The target is a bacterial DsrE family protein: MKKIIALASLLSTAFLVQAQTPDYRVVFDMTSKDSTNQQALVRQMALISKSNADAKLEAVIYGQGLDIVLKGKTAQEPALAQLMANKNVTFKVCEATMKRNNIDRSQLIPGVEVVPDGIYEIITKQKEGWGYIKVAH

The starting design is a 67-residue minibinder: QLSEDEVKTPEELRRYIIYVLQNDPGLTADQREIFRLLLFHLERMDPNDEEVFDRIKRIFFRFLAKQ

A model of the two together, with the target as the first chain:
């Protein structure tokens, strides 16, 4: 009886700790070259950031999505700069995607971070309990 | 057991991941969670996006080899 009650209490405590974690961590999955999807990403991040300044927002750019983080390749460059002024907002680009497209770090919009593998970065955040939003039109 | 070179499409990879999840008793809990998340992303990707397919496939075989 005590072992069963203790195990149930441990499971309940773990669940309560997760439920009390702020639901302000979101990873955005960005693989689209479509300018409308670029606008949607920036708009969604701006809306959440405005309504909750403590929200941790991470956009992961890979596949066909490179243009949104490249200097001179997107209309969203000023919006990215405004978003990244909040220390809780991060843009990360997949290094493997950069290499496939012969893109080096000097071509990135200032403040964009590089990760080795964008899908693995997203999976890591999902395992950490981050919310997930795929940017699609 | 298939090698990375033998899996050529997202649908073939999806089927093989499911087969491994159902039939490999040596998988750790961490491997199972990663593989289920890979299936999640396979279902959401553009099926013609070769780079995203290659990325998911590489992750799968890397973690499968860690047994």
């Amino acid at each position: 009886m005590k072992k069963i009650i203790a195990l149930a209490s441990l499971l309940s405590t773990a669940f309560l700790v997760q439920a009390q974690t702020p639901d302000y961590r979101v990873v955005f999955d960005m693989t689209s070259k479509d300018s409308t999807n670029q606008q949607a990403l920036v708009r969604q991040m701006a809306l959440i950031s405005k309504s909750n300044a403590d929200a941790k927002l991470e956009a992961v750019i890979y596949g066909q999505g490179l243009d949104i983080v490249l200097k001179g390749k997107t209309a969203q460059e000023p919006a990215l700069a405004q978003l990244m002024a909040n220390k809780n907002v991060t843009f990360k680009v997949c290094e493997a995607t950069m290499k496939r497209n012969n893109i080096d770090r000097s071509q990135l919009i200032p403040g964009v971070e590089v990760v080795p593998d964008g899908i693995y970065e997203i999976i890591t955040k999902q395992k950490e309990g981050w919310g997930y939003i795929k940017v699609a039109h | 057991q298939l090698s990375e070179d033998e899996v050529k499409t997202p649908e073939e990879l999806r089927r093989y991941i499911i087969y491994v999840l159902q039939n490999d008793p040596g998988l750790t809990a961490d491997q199972r969670e990663i593989f289920r998340l890979l299936l999640f992303h396979l279902e959401r990707m553009d099926p013609n996006d070769e780079e995203v397919f290659d990325r998911i496939k590489r992750i799968f075989f890397r973690f499968l080899a860690k047994q």

Binder helix 2 lies against target I123, Q126, K127 and Y132. Helix 3 runs from target Y62, T97 and R100, past D117, to a hydrophobic patch at I119 and Y120. Every structure and outcome here is computed, and none is measured. Below, target residues are marked as such; all others belong to the binder.

## Trial 1

Would D49→E + E51→D bind better or worse than the starting design? Better, by prediction. On helix 3, the shorter D51 keeps the hydrogen bond to target T97, adds one to the backbone of target G63 and forms a salt bridge with target R100. In the preceding loop, E49 gains a hydrogen bond to target T31. Either mutation could be responsible, and both enter the current lead.

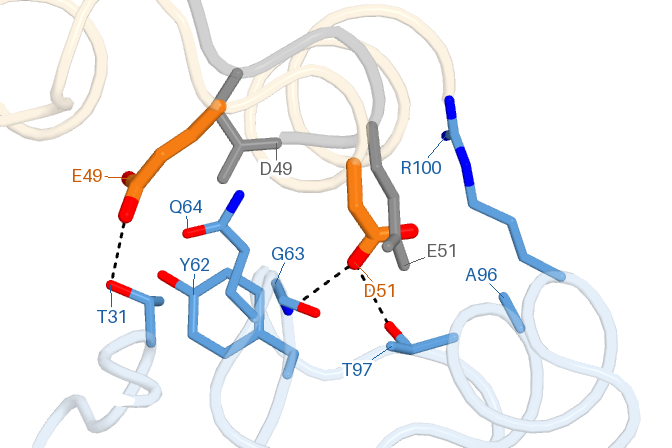
D49→E + E51→D near target T31, G63, T97 and R100, with old side chains gray, new ones orange and target residues blue. Each close-up shows one of several predicted models, with close polar atoms joined by dashes; the text follows the consensus of the predictions, so the two can differ.

## Trial 2

After D51→E + I59→T, is binding more or less avid? Less avid, the prediction suggests. E51 still hydrogen-bonds to target G63 and T97 but loses the salt bridge, perhaps because its extra methylene misplaces the charge. Further along helix 3, T59 touches target I119 in place of D117. Neither mutation is kept.

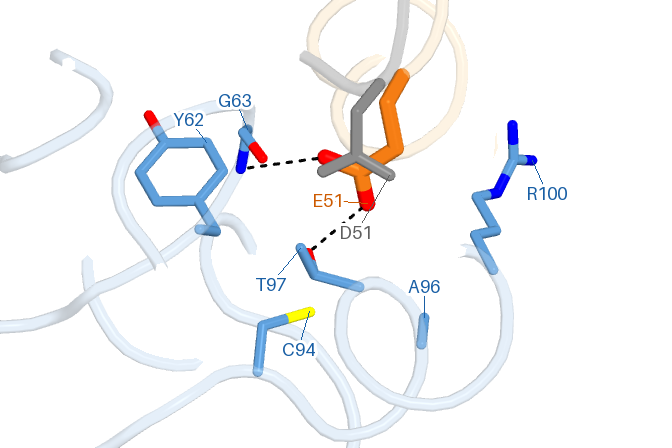
D51→E beside target G63, T97 and R100.

## Trial 3

Is I34→Y + D51→E cause for worry? Yes, binding is predicted to worsen. On helix 2, Y34 fills out a marginal contact, reaching target Y120, I123 and K127 and hydrogen-bonding to target T124. E51, however, gives up the bond to target G63 and the salt bridge to target R100, which may outweigh the added packing.

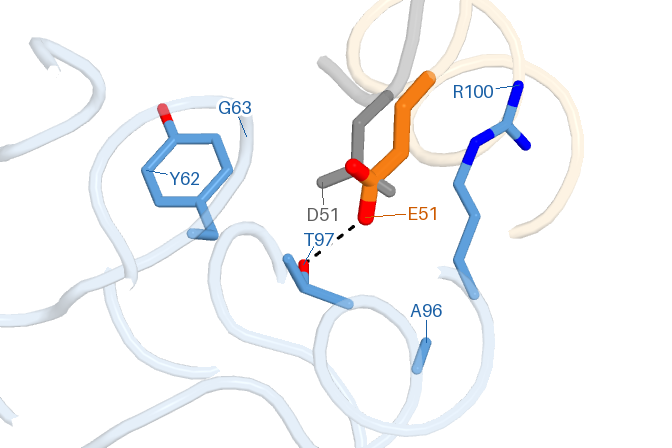
D51→E among target Y62, G63, T97 and R100.

## Trial 4

Would H41→T + R55→L bind better or worse than the current lead? Far worse, as modelled. On helix 2, the small T41 loses the hydrogen bond to target Q126 and contact with target I123 and Y132. On helix 3, L55 cannot replace arginine's salt bridge to target D117. D51 also loses its hydrogen bonds, so the damage seems to spread.

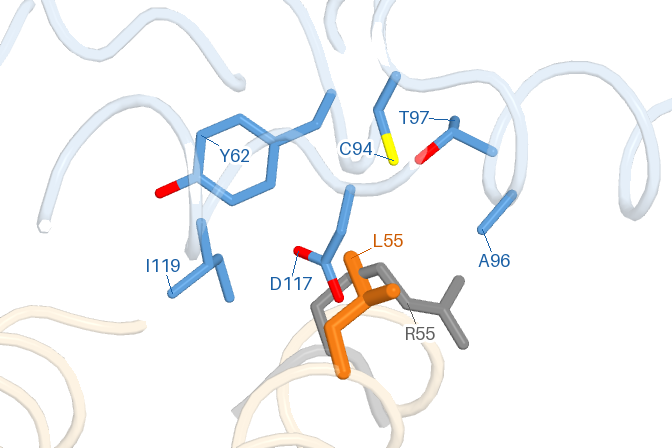
R55→L near target C94, D117 and I119.

## Trial 5

Does L37→P + H41→Y make binding more or less avid? Much less avid, by prediction. No reliable bound arrangement emerges, so the new contacts are unknown. Proline probably distorts helix 2 where L37 rests on target I123 and Q126, and tyrosine may crowd the space histidine occupies.

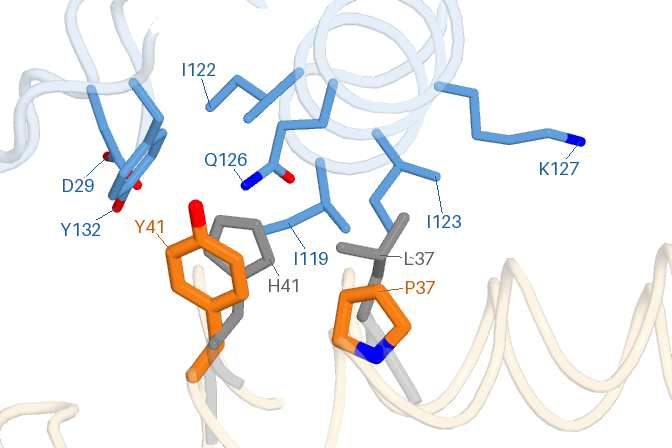
L37→P + H41→Y laid onto the earlier design's pose, near target I123, Q126 and Y132.

## Trial 6

Should F40→I + I59→T raise concern? No, it is expected to enhance binding. I40, on helix 2, gives up phenylalanine's contact with target Y132. T59 sits against target I119 and Y120 and hydrogen-bonds to the latter's backbone, a role suited to threonine's paired methyl and hydroxyl. E33 also gains a salt bridge to target K127.

Both mutations join the current lead. Since trial 2 also includes T59, E51 looks the likelier cause of that loss.

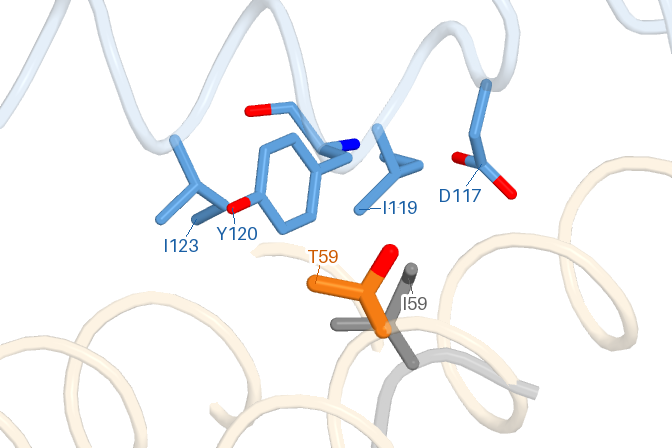
I59→T beside target D117, I119 and Y120.

## Trial 7

Would E49→D + D51→H bind better or worse? Far worse in the computation, which cannot place the binder with confidence. E49 only grazes the target in the current lead, so losing D51's hydrogen bonds and salt bridge is the more plausible cause.

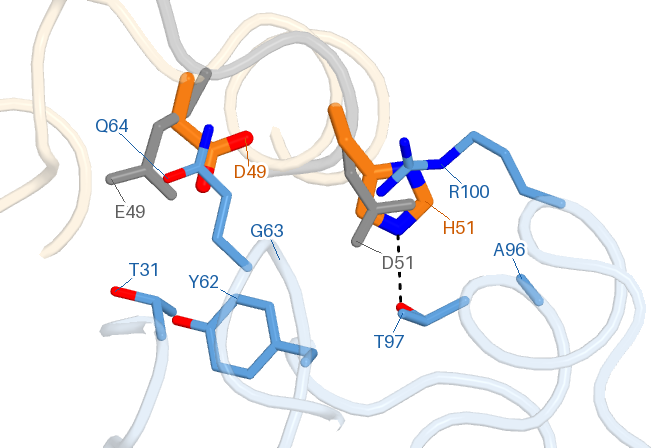
E49→D + D51→H near target G63, Q64, T97 and R100.

## Trial 8

After D51→E + D54→E, does the binder hold more or less avidly? Less avidly, as predicted. Both helix 3 aspartates form salt bridges with target R100, and neither glutamate does, although E51 still bonds to target T97. Charge is unchanged, which points to side-chain length.

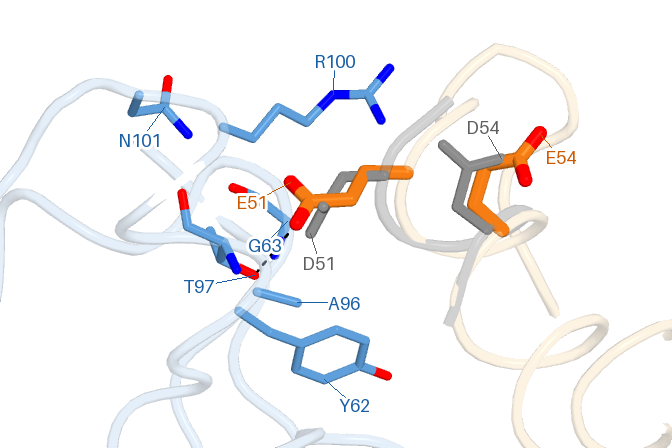
D51→E + D54→E beside target T97, R100 and N101.

## Trial 9

Might H41→Q + D46→L harm binding? Yes, predicted binding weakens. Q41 hydrogen-bonds to target Y132 instead of Q126, while L46 gives the loop a contact with target H137. Glutamine may be a poor substitute for a ring that packs and bonds at once, though its effect is not isolated.

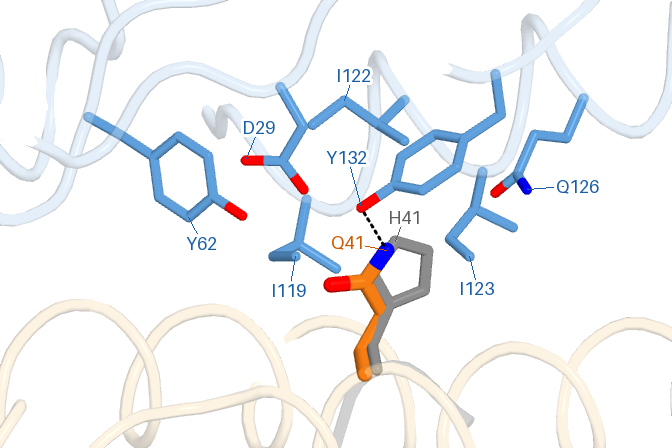
H41→Q near target I119, Q126 and Y132.

## Trial 10

Would V52→L + I56→Y bind better or worse? The prediction is far worse, with no trustworthy pose. In the current lead, V52 fits against target T31 and Y62, and I56 against target I119. This face of helix 3 may lack room for larger side chains.

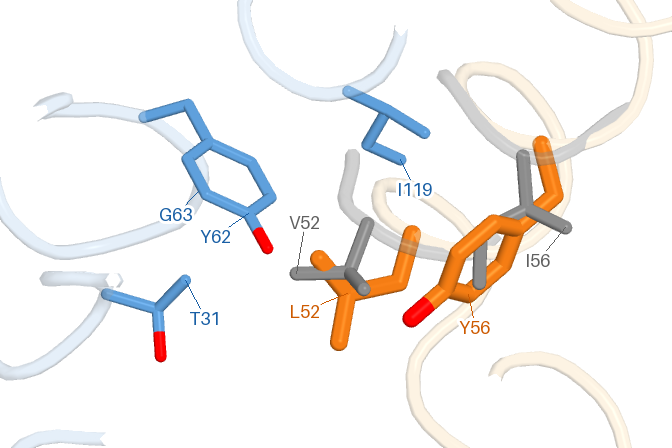
V52→L + I56→Y beside target T31, Y62 and I119.

## Trial 11

Is binding more or less avid after D30→Q + D51→N? Much less avid, as computed. Both mutations replace an acid with a neutral amide. On helix 2, Q30 loses the salt bridge to target K127. N51 retains aspartate's size but neither its salt bridge nor its hydrogen bonds, suggesting that shape alone is insufficient.

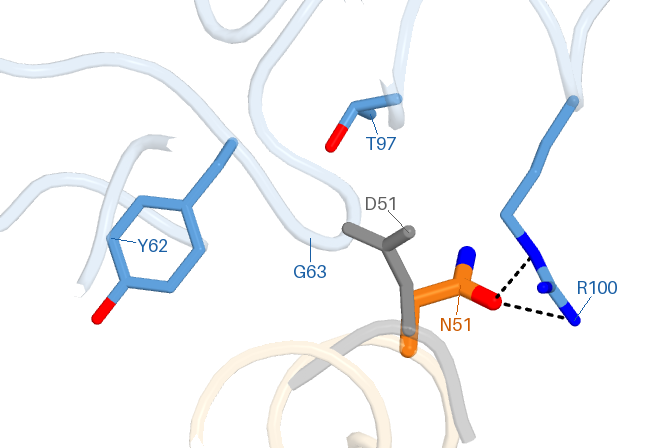
D51→N near target G63, T97 and R100.

## Trial 12

Does R44→D + R55→N put binding at risk? No, predicted binding stays about the same. N55 loses the salt bridge to target D117 but hydrogen-bonds to the backbone of target G118 and I119, while binder R58 and R62 take over the pairing with target D117. On helix 2, the backbone of D44 bonds to target K134. These gains may offset the loss; the current lead stands.

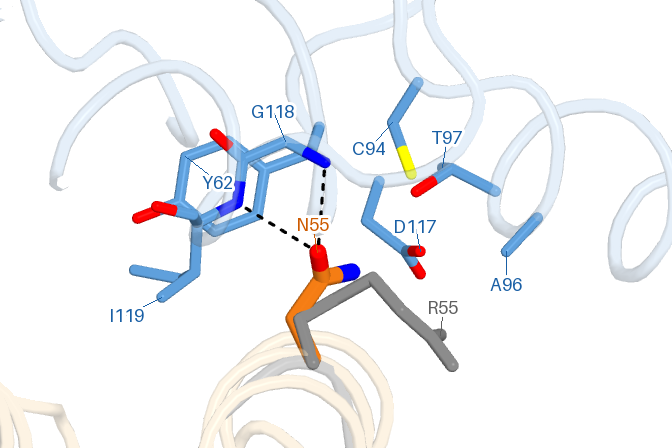
R55→N beside target D117, G118 and I119.

## Trial 13

Would H41→I + D51→N bind better or worse? Far worse, by prediction, and the complex is too uncertain to read. Isoleucine cannot supply histidine's hydrogen bond to target Q126, and asparagine lacks the charge that pairs with target R100, so both helices probably lose an anchor.

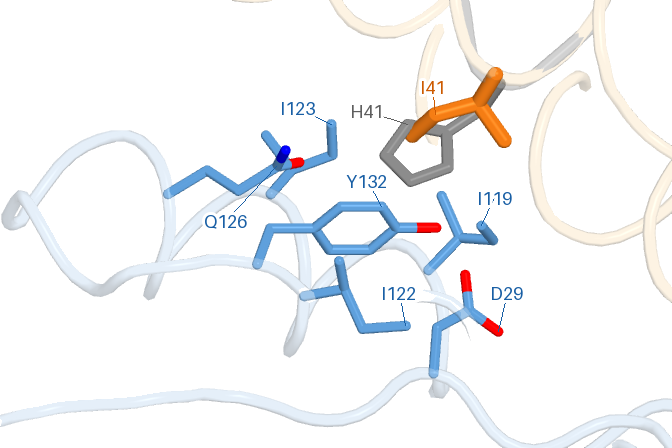
H41→I laid onto the earlier design's pose, near target I119, Q126 and Y132.

## Trial 14

After D30→Q + D51→H, is binding more or less avid? Less avid in the model. Q30 still touches target K127, and H51 hydrogen-bonds to target T97, but the salt bridges at both positions disappear. Contact alone apparently does not replace charge pairing.

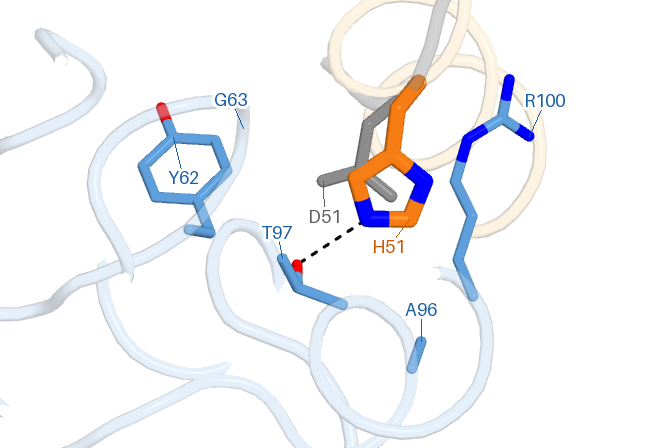
D51→H among target A96, T97 and R100.

## Trial 15

Is there reason to fear R44→Y + R55→I? Yes, binding is predicted to fall sharply. Y44 only brushes target K134. I55 lies against target Y62 and I119 but forfeits the salt bridge to target D117, and D51 loses its hydrogen bonds. The resemblance to trial 4 suggests that a nonpolar residue at 55 unsettles its polar neighbours.

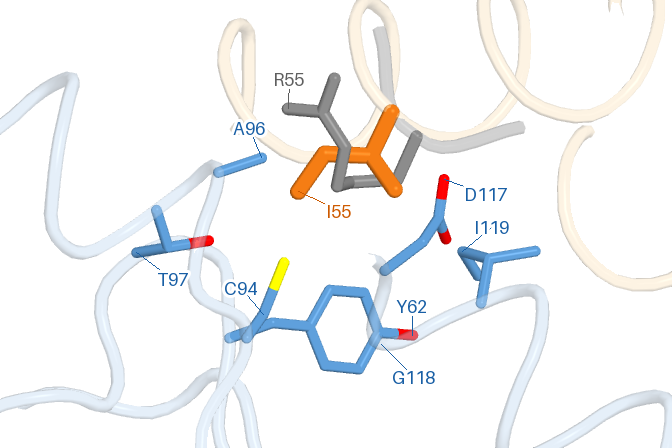
R55→I near target Y62, D117 and I119.

## Trial 16

Would E33→D + R55→K bind better or worse? Worse, as modelled. On helix 2, D33 preserves the salt bridge to target K127. K55 hydrogen-bonds to target T97 but no longer forms a salt bridge with target D117, and it remains near the positive target R100. Lysine may thus keep arginine's repulsion with less compensation.

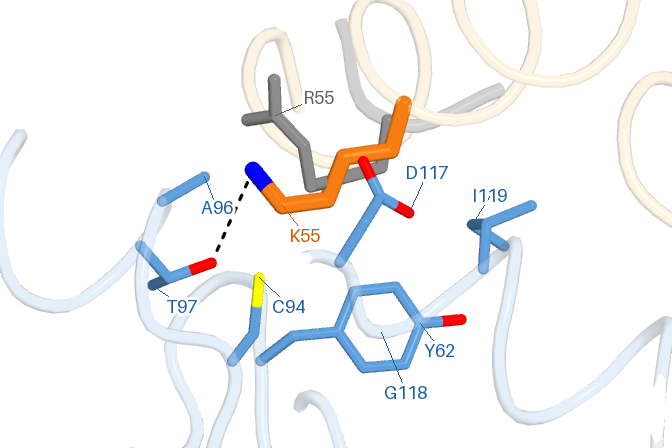
R55→K beside target T97, D117 and I119.

## Trial 17

After L42→A + E49→D, is binding more or less avid? More avid, the prediction suggests. Where E49 skims the surface, the shorter D49 settles against target G63 and Q64 and hydrogen-bonds to the latter. Position 42, on helix 2, has no lasting target contact before or after, so contacts cannot explain any part it plays. Both mutations are kept.

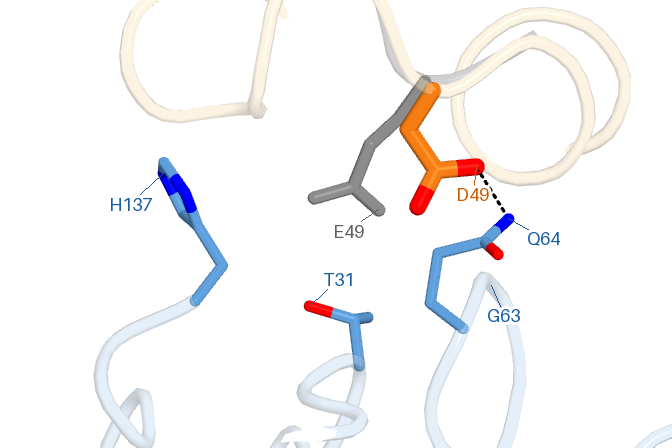
E49→D near target T31, G63, Q64 and H137.

## What the target favors

The best design overall comes from trial 17: QLSEDEVKTPEELRRYIIYVLQNDPGLTADQREIFRLLLIHAERMDPNDEDVFDRIKRTFFRFLAKQ

It carries F40→I + L42→A + E51→D + I59→T, with position 49 back at aspartate. Its modelled interface is confident, and it is predicted to bind far better than the start.

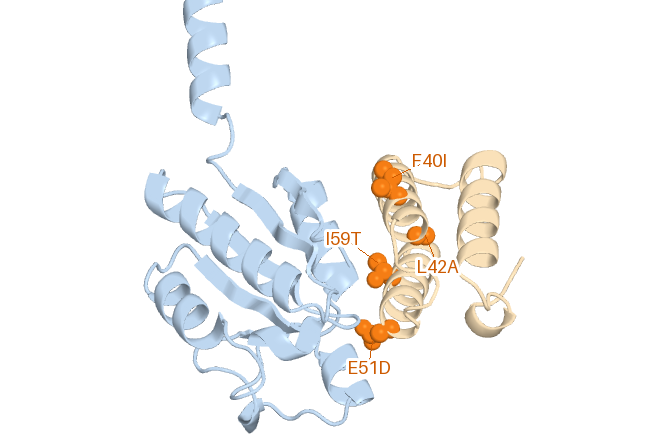
The final complex, with the target pale blue, the binder pale orange and side chains that differ from the start as orange spheres.

Because the mutations come in pairs, single-position preferences are inferences. The predictions most consistently favor aspartate at 51, whose length and charge suit target G63, T97 and R100, supported by aspartates at 49 and 54. They favor histidine at 41 against target Q126 and Y132, and acids at 30 and 33 facing target K127. Position 55 appears to need a polar link to target D117 or the adjoining backbone, through arginine or perhaps asparagine.

Hydrophobic I34, L37 and L38 cover target I123, compact V52 and I56 meet target Y62 and I119, and threonine serves at 59 beside target Y120. The predictions argue against lengthening or neutralizing D51, replacing H41, putting lysine or a nonpolar residue at 55, enlarging 52 and 56 together, and introducing proline at 37.